A nanobody against regulatory protein zeste from Rhipicephalus sanguineus

The starting design is a 112-residue nanobody (VHH), modelled against a mostly helical, glutamate-rich surface of regulatory protein zeste from Rhipicephalus sanguineus. All structures and changes in binding described here are computer predictions, not laboratory measurements.

Target sequence: MAEGASTSGTRGPRVSEGQREIVLAFMEEHPQLVSRAVELGPHFTVADRRRLWQQLADALNAEGPAQKRVDMWQEWWRKAVHDARHDAAAVAEVQR

Starting nanobody: EVQLVESGGGLVQAGGSLRLSCVASGIDISSNVLAWYRQPPGNERDWVATIGRSGTAYADSVKGRFTVSRDNAKNTLYLQMNSLEPEDTATYYCWDIKRHIWGQGTLVTVSS

Structure prediction before any mutation:
């Protein structure tokens, strides 16, 4: 008897290059999402940030293959930014 | 060059329907995430709907009334708008998210 359905464990989809491109383009359109809170004006609220993240998560899930709840997309983004800063610092250290 | 051209806007009474079209050139819409946004008079652009390879998503204010779809053979994105309300009055834009390309917009006016 063959298993017809995929499992999410070993075949869980990775965030694709296309999905990464969507994130970068969305952040360019909505720079408020990458700004520190102190740099934002009073008209950009917590609710505005939540709404934009929901829009981004919906676009990413509509594209696929990765599917995540909005909080998991936010976590993914935080890690991606953190990793990029550490990679840049490591490269500068080696080239010293 | 990539272009997106919206059409199908117009004046409609509340409760009516319209179908908007967004014709793409220079890209293959079947492989891109495309979105509809709208800009009400005097306001910022608001997200309406998104279509990608895995499905669709809608703003809460339009769920059940609006349907996004595409015809890959015609390289065209559609927005079917039913049960229109005066609050739906806006200029509607299609947006290629990855390429950061917007169309020129098509005006929808919903009269009470």
């Amino acid at each position: 008897m063959a298993e017809g359905a995929s499992t999410s464990g070993t075949r869980g989809p990775r965030v694709s290059e296309g999905q990464r491109e969507i994130v970068l383009a969305f952040m360019e359109e909505h720079p408020q999402l990458v700004s520190r809170a102190v740099e934002l004006g009073p008209h950009f609220t917590v609710a505005d940030r939540r709404r934009l993240w929901q829009q981004l998560a919906d676009a990413l899930n509509a594209e696929g293959p990765a599917q995540k709840r909005v909080d998991m997309w936010q976590e993914w983004w935080r890690k991606a930014v953190h990793d990029a800063r550490h990679d840049a610092a490591a490269v500068a250290e080696v080239q010293r | 060059e990539v272009q997106l051209v919206e059409s199908g806007g117009g004046l409609v009474q509340a409760g009516g329907s319209l179908r908007l079209s967004c014709v793409a050139s220079g890209i293959d819409i079947s492989s891109n995430v495309l979105a509809w946004y709208r800009q009400p008079p005097g306001n910022e652009r608001d997200w309406v709907a998104t279509i990608g390879r895995s499905g669709t998503a809608y703003a809460d204010s339009v769920k059940g009334r609006f349907t996004v779809s595409r015809d890959n053979a015609k390289n065209t994105l559609y927005l079917q708008m039913n049960s229109l309300e005066p609050e739906d009055t806006a200029t509607y834009y299609c947006w290629d998210i990855k390429r950061h390309i917007w169309g020129q917009g098509t005006l929808v006016t919903v009269s009470s």

Residues are numbered sequentially along each chain, not by an antibody scheme, and belong to the binder unless labelled as the target's. In CDR1, Val33 rests against target Ile22 and Glu63. In CDR2, Arg53, Ser54 and Gly55 form main-chain hydrogen bonds with target Ala62, Arg53 makes a salt bridge with target Glu63, and Thr50 and Ala57 meet target Ala59 and Asp58, respectively. In CDR3, Ile97 touches target Ile22, and Lys98 lies along target Gly18 and Glu21. Trp95 and framework Trp102 contact target Glu29, while framework Trp47 meets target Gln55. Each mutant is built on and compared with the template, meaning the best design so far.

The first mutant combines Val33Asp, Ile51Phe and Gly55Asp, and gives a large predicted loss. No reliable pose emerges. Val33 lay against target Ile22 and Glu63, and Gly55 bonded to target Ala62, so both new carboxylates would approach an already acidic surface. Repulsion is plausible, although the swap at Ile51, which had no stable target contact, may also contribute.

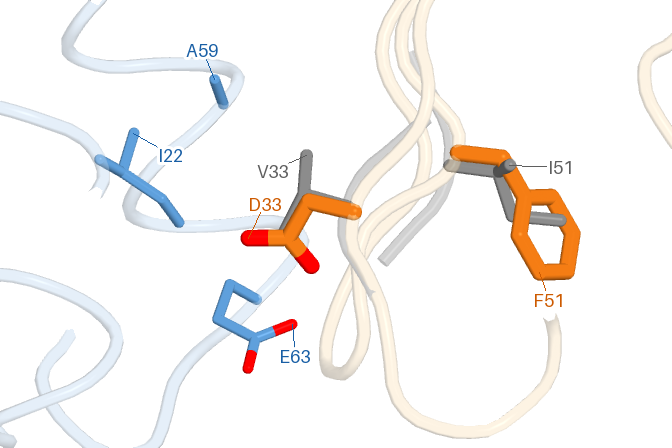
Val33Asp and Ile51Phe overlaid on the template's pose near target Ile22, Ala59 and Glu63, with old side chains gray, new ones orange and target residues blue. Here and below, any dashes link polar atoms that lie close in one sampled model; the description keeps to bonds found in a majority of the models.

Val33Pro, Ile97Met and Lys98Arg together bring a predicted gain. Pro33 keeps the contact with target Ile22 but leaves target Glu63, and Met97 also stays on target Ile22. Arg98 gives up target Gly18 and adds a salt bridge to target Glu21, while framework Tyr37 gains a hydrogen bond to target His30. The new polar contacts may explain the gain, but no single swap can be credited. This mutant becomes the template.

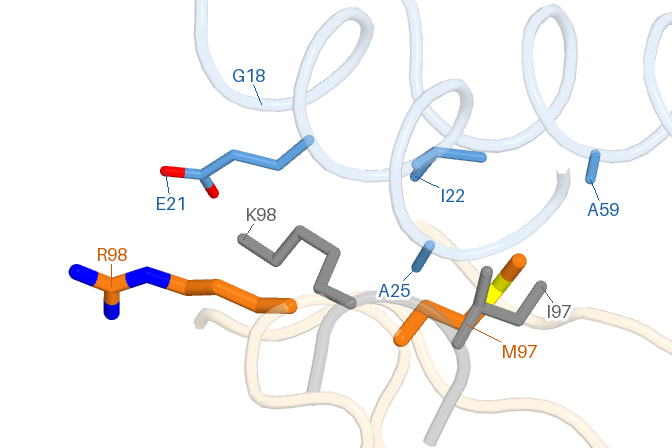
Lys98Arg and Ile97Met beside target Gly18, Glu21, Ile22 and Ala25.

Gly52Arg, Ser54Leu and Ala57Tyr, all in CDR2, produce a predicted loss. The nanobody docks differently, and these positions leave target Asp58, Ala62 and Glu63. Arg52 now pairs with target Glu21 and Glu28, Leu54 touches target Glu28, and Tyr57 meets target Glu21. The new salt bridges apparently do not make up for the arrangement they replace.

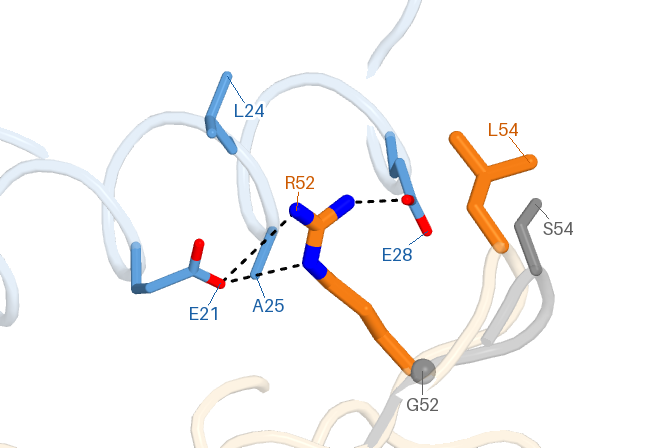
Gly52Arg and Ser54Leu near target Glu21, Leu24, Ala25 and Glu28, with the template laid onto the mutant's pose.

With Gly55Tyr, Ala57Phe and His100Tyr, the predicted loss is large. In the template, Gly55 bonds to target Ala62, Ala57 touches target Asp58, and His100 in CDR3 hydrogen-bonds to target Glu28. The mutant cannot be placed with confidence. Aromatic rings in place of two very small residues may keep CDR2 from approaching the target.

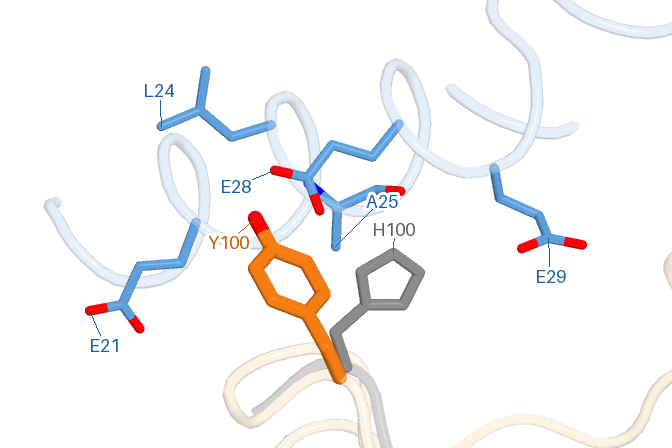
His100Tyr overlaid on the template's pose near target Leu24, Ala25 and Glu28.

Pro33Ile alone leads to a predicted loss. Ile33 touches target Glu63 as well as target Ile22, much as the original valine did. However, Tyr37 loses its hydrogen bond to target His30, and Arg98 no longer lies snugly against target Glu21. Compact, rigid proline may therefore help by letting other parts of the interface settle.

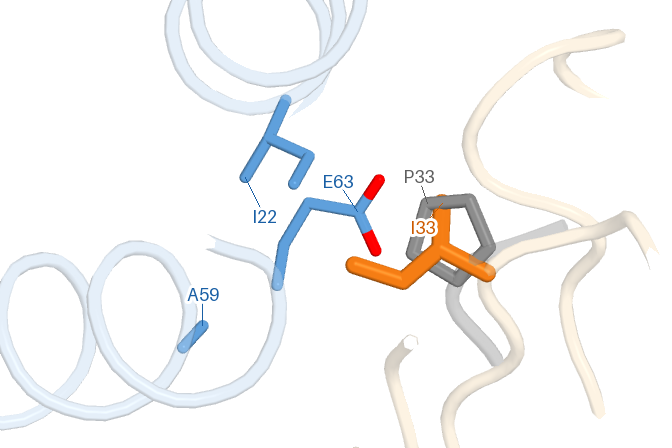
Pro33Ile beside target Ile22, Ala59 and Glu63.

Combining Gly52Asn, Arg53Ser and Arg98Ile causes a large predicted loss, with no dependable pose. The swaps remove the arginines that paired with target Glu63 and Glu21, and add a side chain where Gly52 only grazed target Ala62 and Glu63. Either reduced charge complementarity or crowding could be responsible.

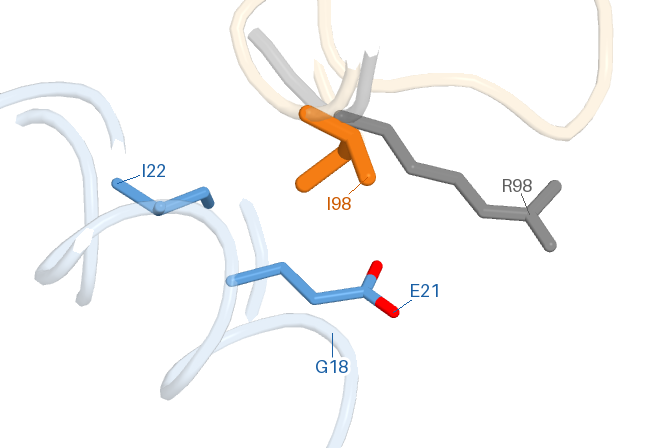
Arg98Ile overlaid on the template's pose near target Gly18, Glu21 and Ile22.

The mutant carrying Gly52Leu, Ser54Gly and Gly55Gln shows a large predicted loss, and its placement is uncertain. Ser54 and Gly55 previously bonded to the backbone of target Ala62, with Ser54 also reaching that of target Glu63. Redistributing bulk and flexibility in this turn may misalign those bonds.

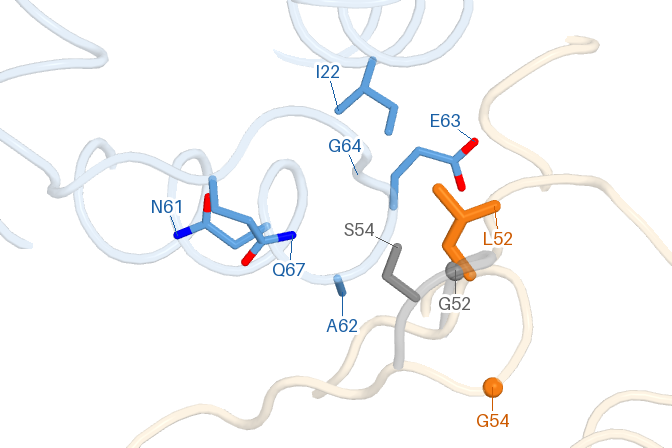
Ser54Gly and Gly52Leu overlaid on the template's pose near target Ala62, Glu63 and Gly64.

Arg53Gly, Gly55Ser and Arg98Pro result in a large predicted loss. No trustworthy complex is obtained. The side chains that formed salt bridges with target Glu63 and Glu21 are gone, and proline may also distort CDR3. Any effect of serine beside target Ala62 cannot be separated from these changes.

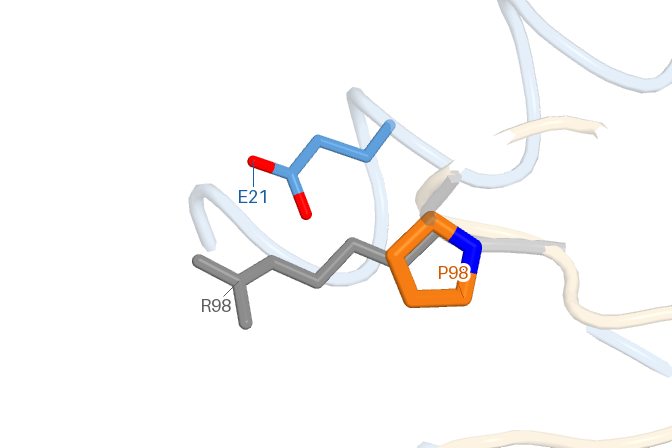
Arg98Pro overlaid on the template's pose near target Glu21.

For Pro33Asn, Ser54Trp and Thr56Tyr, the outcome is a large predicted loss without a well-defined pose. A polar amide replaces the proline against hydrophobic target Ile22. Large rings also arrive beside target Ala62, which Ser54 bonded to and Thr56 only brushed. Either change could plausibly disturb the fit.

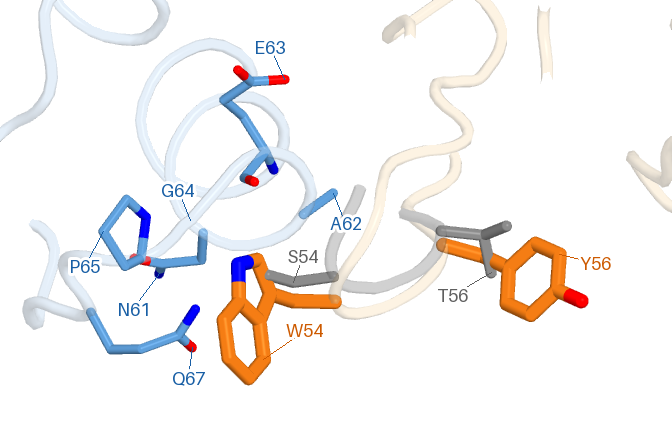
Ser54Trp and Thr56Tyr with target Asn61, Ala62, Glu63 and Pro65.

His100Arg on its own yields a large predicted gain. Histidine touched and hydrogen-bonded to target Glu28. Arginine forms a salt bridge with that glutamate and also lies across target Leu24 and Ala25. Its length and dependable positive charge seem well suited to a helix that offers nonpolar surface next to a carboxylate. The swap is carried into the template.

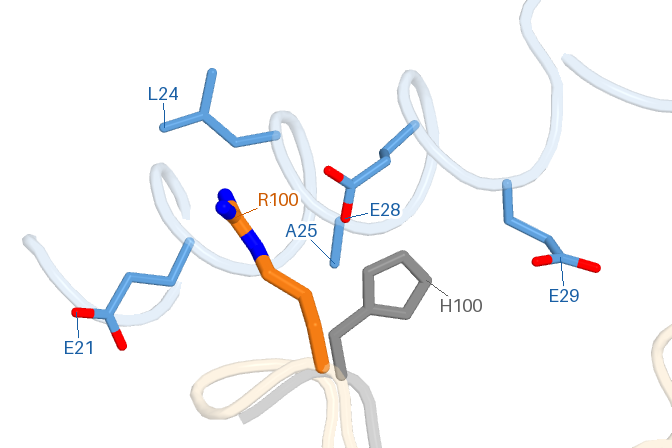
His100Arg beside target Leu24, Ala25 and Glu28.

Arg53Lys leaves predicted binding essentially unchanged. Lys53 still rests against target Glu63 and bonds to it through the binder's main chain, but the salt bridge disappears. This suggests that the ion pair adds little here. The template keeps Arg53.

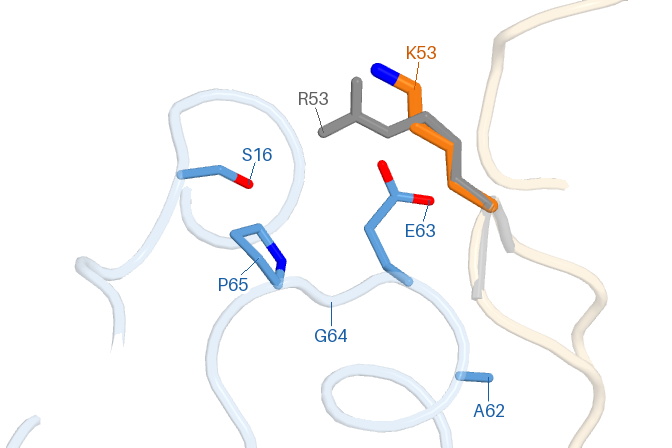
Arg53Lys beside target Ala62, Glu63 and Gly64.

Arg53Trp, Met97Tyr and Arg100Trp give a large predicted loss. The binder adopts another pose: residue 53 moves from target Glu63 to Leu24, and residue 97 from target Ile22 to Met27 and Glu28. Trp100, unable to form the salt bridge to target Glu28, sits among target Val23, Trp76, Trp77 and Ala80. These aromatic contacts appear to be a poor substitute for the previous interface.

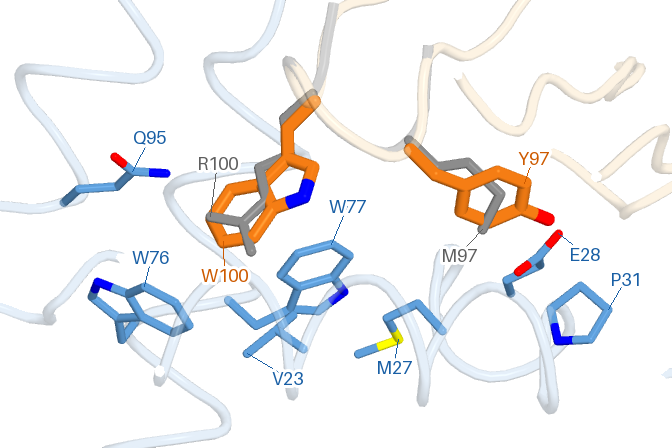
Arg100Trp and Met97Tyr near target Val23, Met27, Glu28, Trp76 and Trp77, with the template laid onto the mutant's pose.

Thr50Asn, Arg53Ser and Gly55Ala produce a predicted gain. Asn50 touches target Ala59, as threonine did. Ser53 keeps the main-chain bond to target Glu63 and trades the salt bridge for a hydrogen bond. Ala55 preserves the backbone bond to target Ala62 and, with its added methyl group, now nestles against that residue. Ser54 loses a bond between its main chain and that of target Glu63. Short side chains may suit this close approach, though their separate effects are unresolved here. All three swaps enter the template.

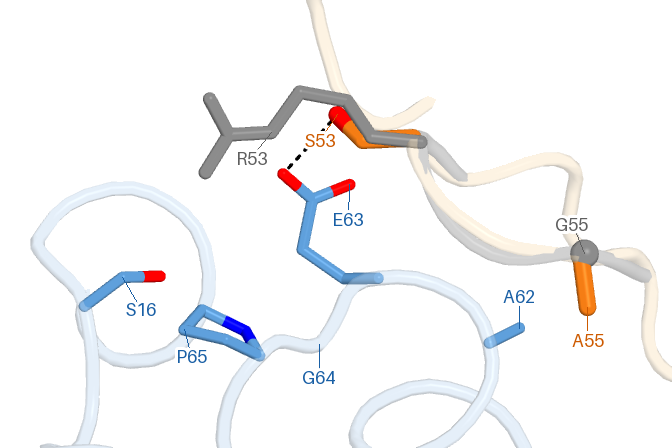
Arg53Ser and Gly55Ala beside target Ala62, Glu63 and Gly64.

With Pro33Tyr, Ala57Asp and Arg98Ser comes a large predicted loss, and the binder has no reliable placement. In the template's pose, tyrosine could crowd target Ile22, aspartate would face the like charge of target Asp58, and serine could not keep the salt bridge to target Glu21. Any of these might contribute.

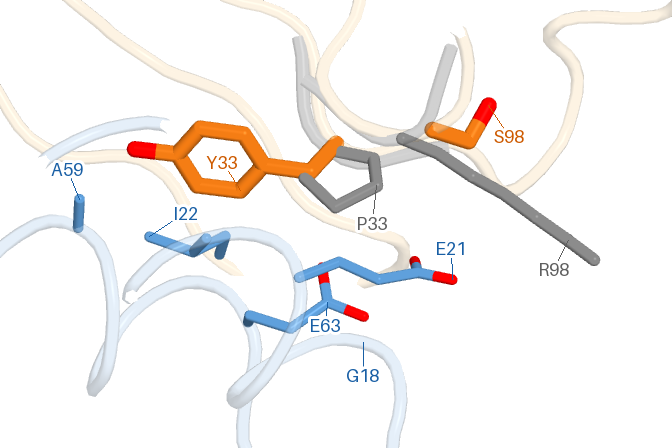
Pro33Tyr and Arg98Ser overlaid on the template's pose near target Glu21, Ile22 and Glu63.

Asn50Thr, a single return to the starting residue, causes a large predicted loss. Both side chains touch target Ala59. Elsewhere, Met97 loses its contact with target Ala25, while framework Asp46 gains a salt bridge to target Arg51. The comparison shows that Asn50 matters in this template, although its own contacts do not explain why.

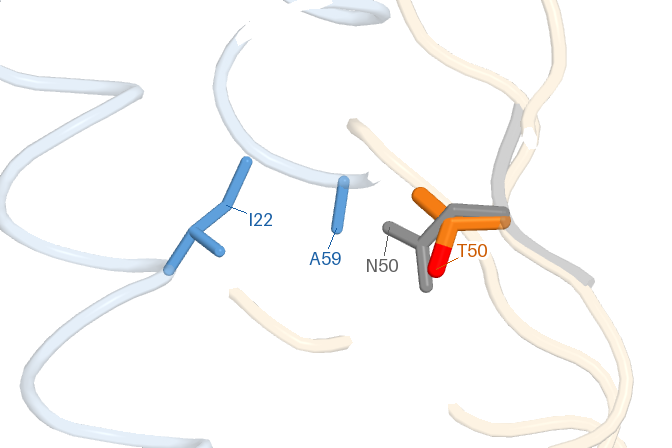
Asn50Thr beside target Ile22 and Ala59.

Pro33Ser, Ala57Val and Tyr58Asp lead to a large predicted loss. The pose shifts: residue 33 leaves target Ile22, residues 57 and 58 leave target Asp58, and none finds a stable partner. Ser53 also loses its bonds to target Glu63, and Ser54 its backbone bond to target Ala62. Tyr58 had only skimmed target Asp58, but an acid in its place could repel that residue and help dislodge CDR2.

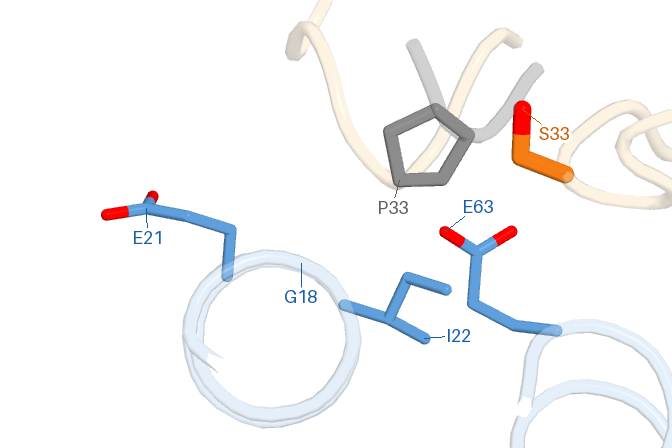
Pro33Ser with target Gly18, Glu21, Ile22 and Glu63.

The single swap Ala55Lys registers a predicted loss. Lysine keeps both the backbone bond and the close contact with target Ala62, so the contacts offer no clear explanation. A long, flexible side chain may simply cost more to accommodate than a methyl group while finding no new partner.

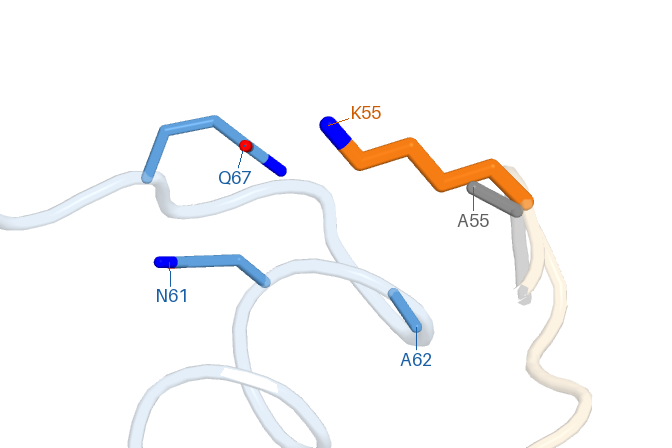
Ala55Lys beside target Asn61, Ala62 and Gln67.

Ser54Arg, Ala55Gly and Met97Ile together bring a large predicted loss. Arg54 keeps the main-chain bond to target Ala62 and touches target Glu63 and Pro65, but lacks serine's bond to the backbone of target Glu63. Gly55 retains only its backbone bond to target Ala62. Ile97 reaches target Ile22 but not Ala25, and Arg100 slips off target Leu24. Several small losses of fit may be adding up.

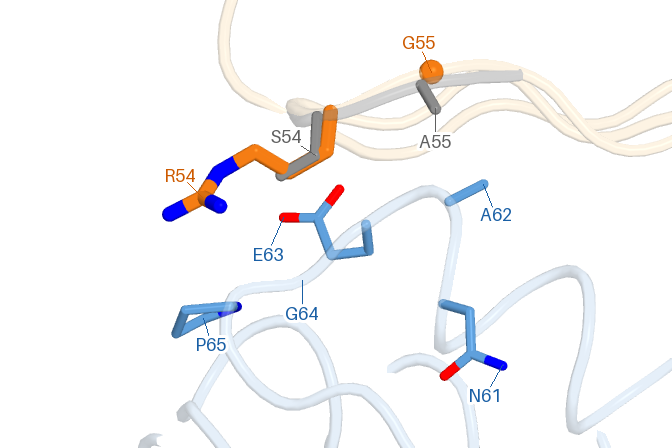
Ser54Arg and Ala55Gly beside target Ala62, Glu63 and Pro65.

The best design overall is the template carrying Val33Pro, Thr50Asn, Arg53Ser, Gly55Ala, Ile97Met, Lys98Arg and His100Arg. It shows a large predicted gain over the start, and its interface is modelled with confidence.

Final nanobody: EVQLVESGGGLVQAGGSLRLSCVASGIDISSNPLAWYRQPPGNERDWVANIGSSATAYADSVKGRFTVSRDNAKNTLYLQMNSLEPEDTATYYCWDMRRRIWGQGTLVTVSS

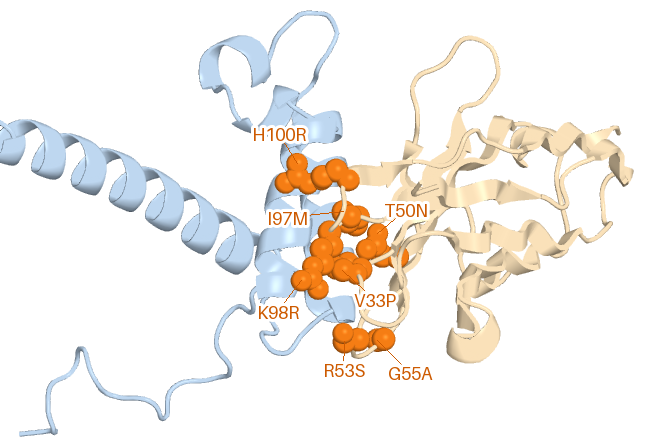
The whole final complex, with the target pale blue, the binder pale orange and side chains that differ from the start as orange spheres.

The predictions favor a binder whose CDR3 brings long side chains to the target helix running from Gly18 to Glu29. Arginine at 100 has the clearest support, pairing with target Glu28 while covering target Leu24 and Ala25. Arginine at 98, facing target Glu21, and methionine at 97, spanning target Ile22 and Ala25, are favored only as part of a group of swaps. At 33, proline is preferred to isoleucine against target Ile22. Tyr37, Trp47, Trp95 and Trp102 supply aromatic contacts, but alternatives to them are untested.

In CDR2, the predictions favor small residues that preserve hydrogen bonds with target Ala62 and Glu63: serine at 53 and 54, and alanine at 55. Positive charge appears dispensable at 53, and lysine is disfavored at 55. Asparagine is strongly preferred to threonine at 50, beside target Ala59, and alanine remains at 57, against target Asp58. The changes to avoid, judging from combined swaps, are new acidic residues facing this acidic surface, bulky side chains across positions 52 to 57, and removal of the CDR3 arginines.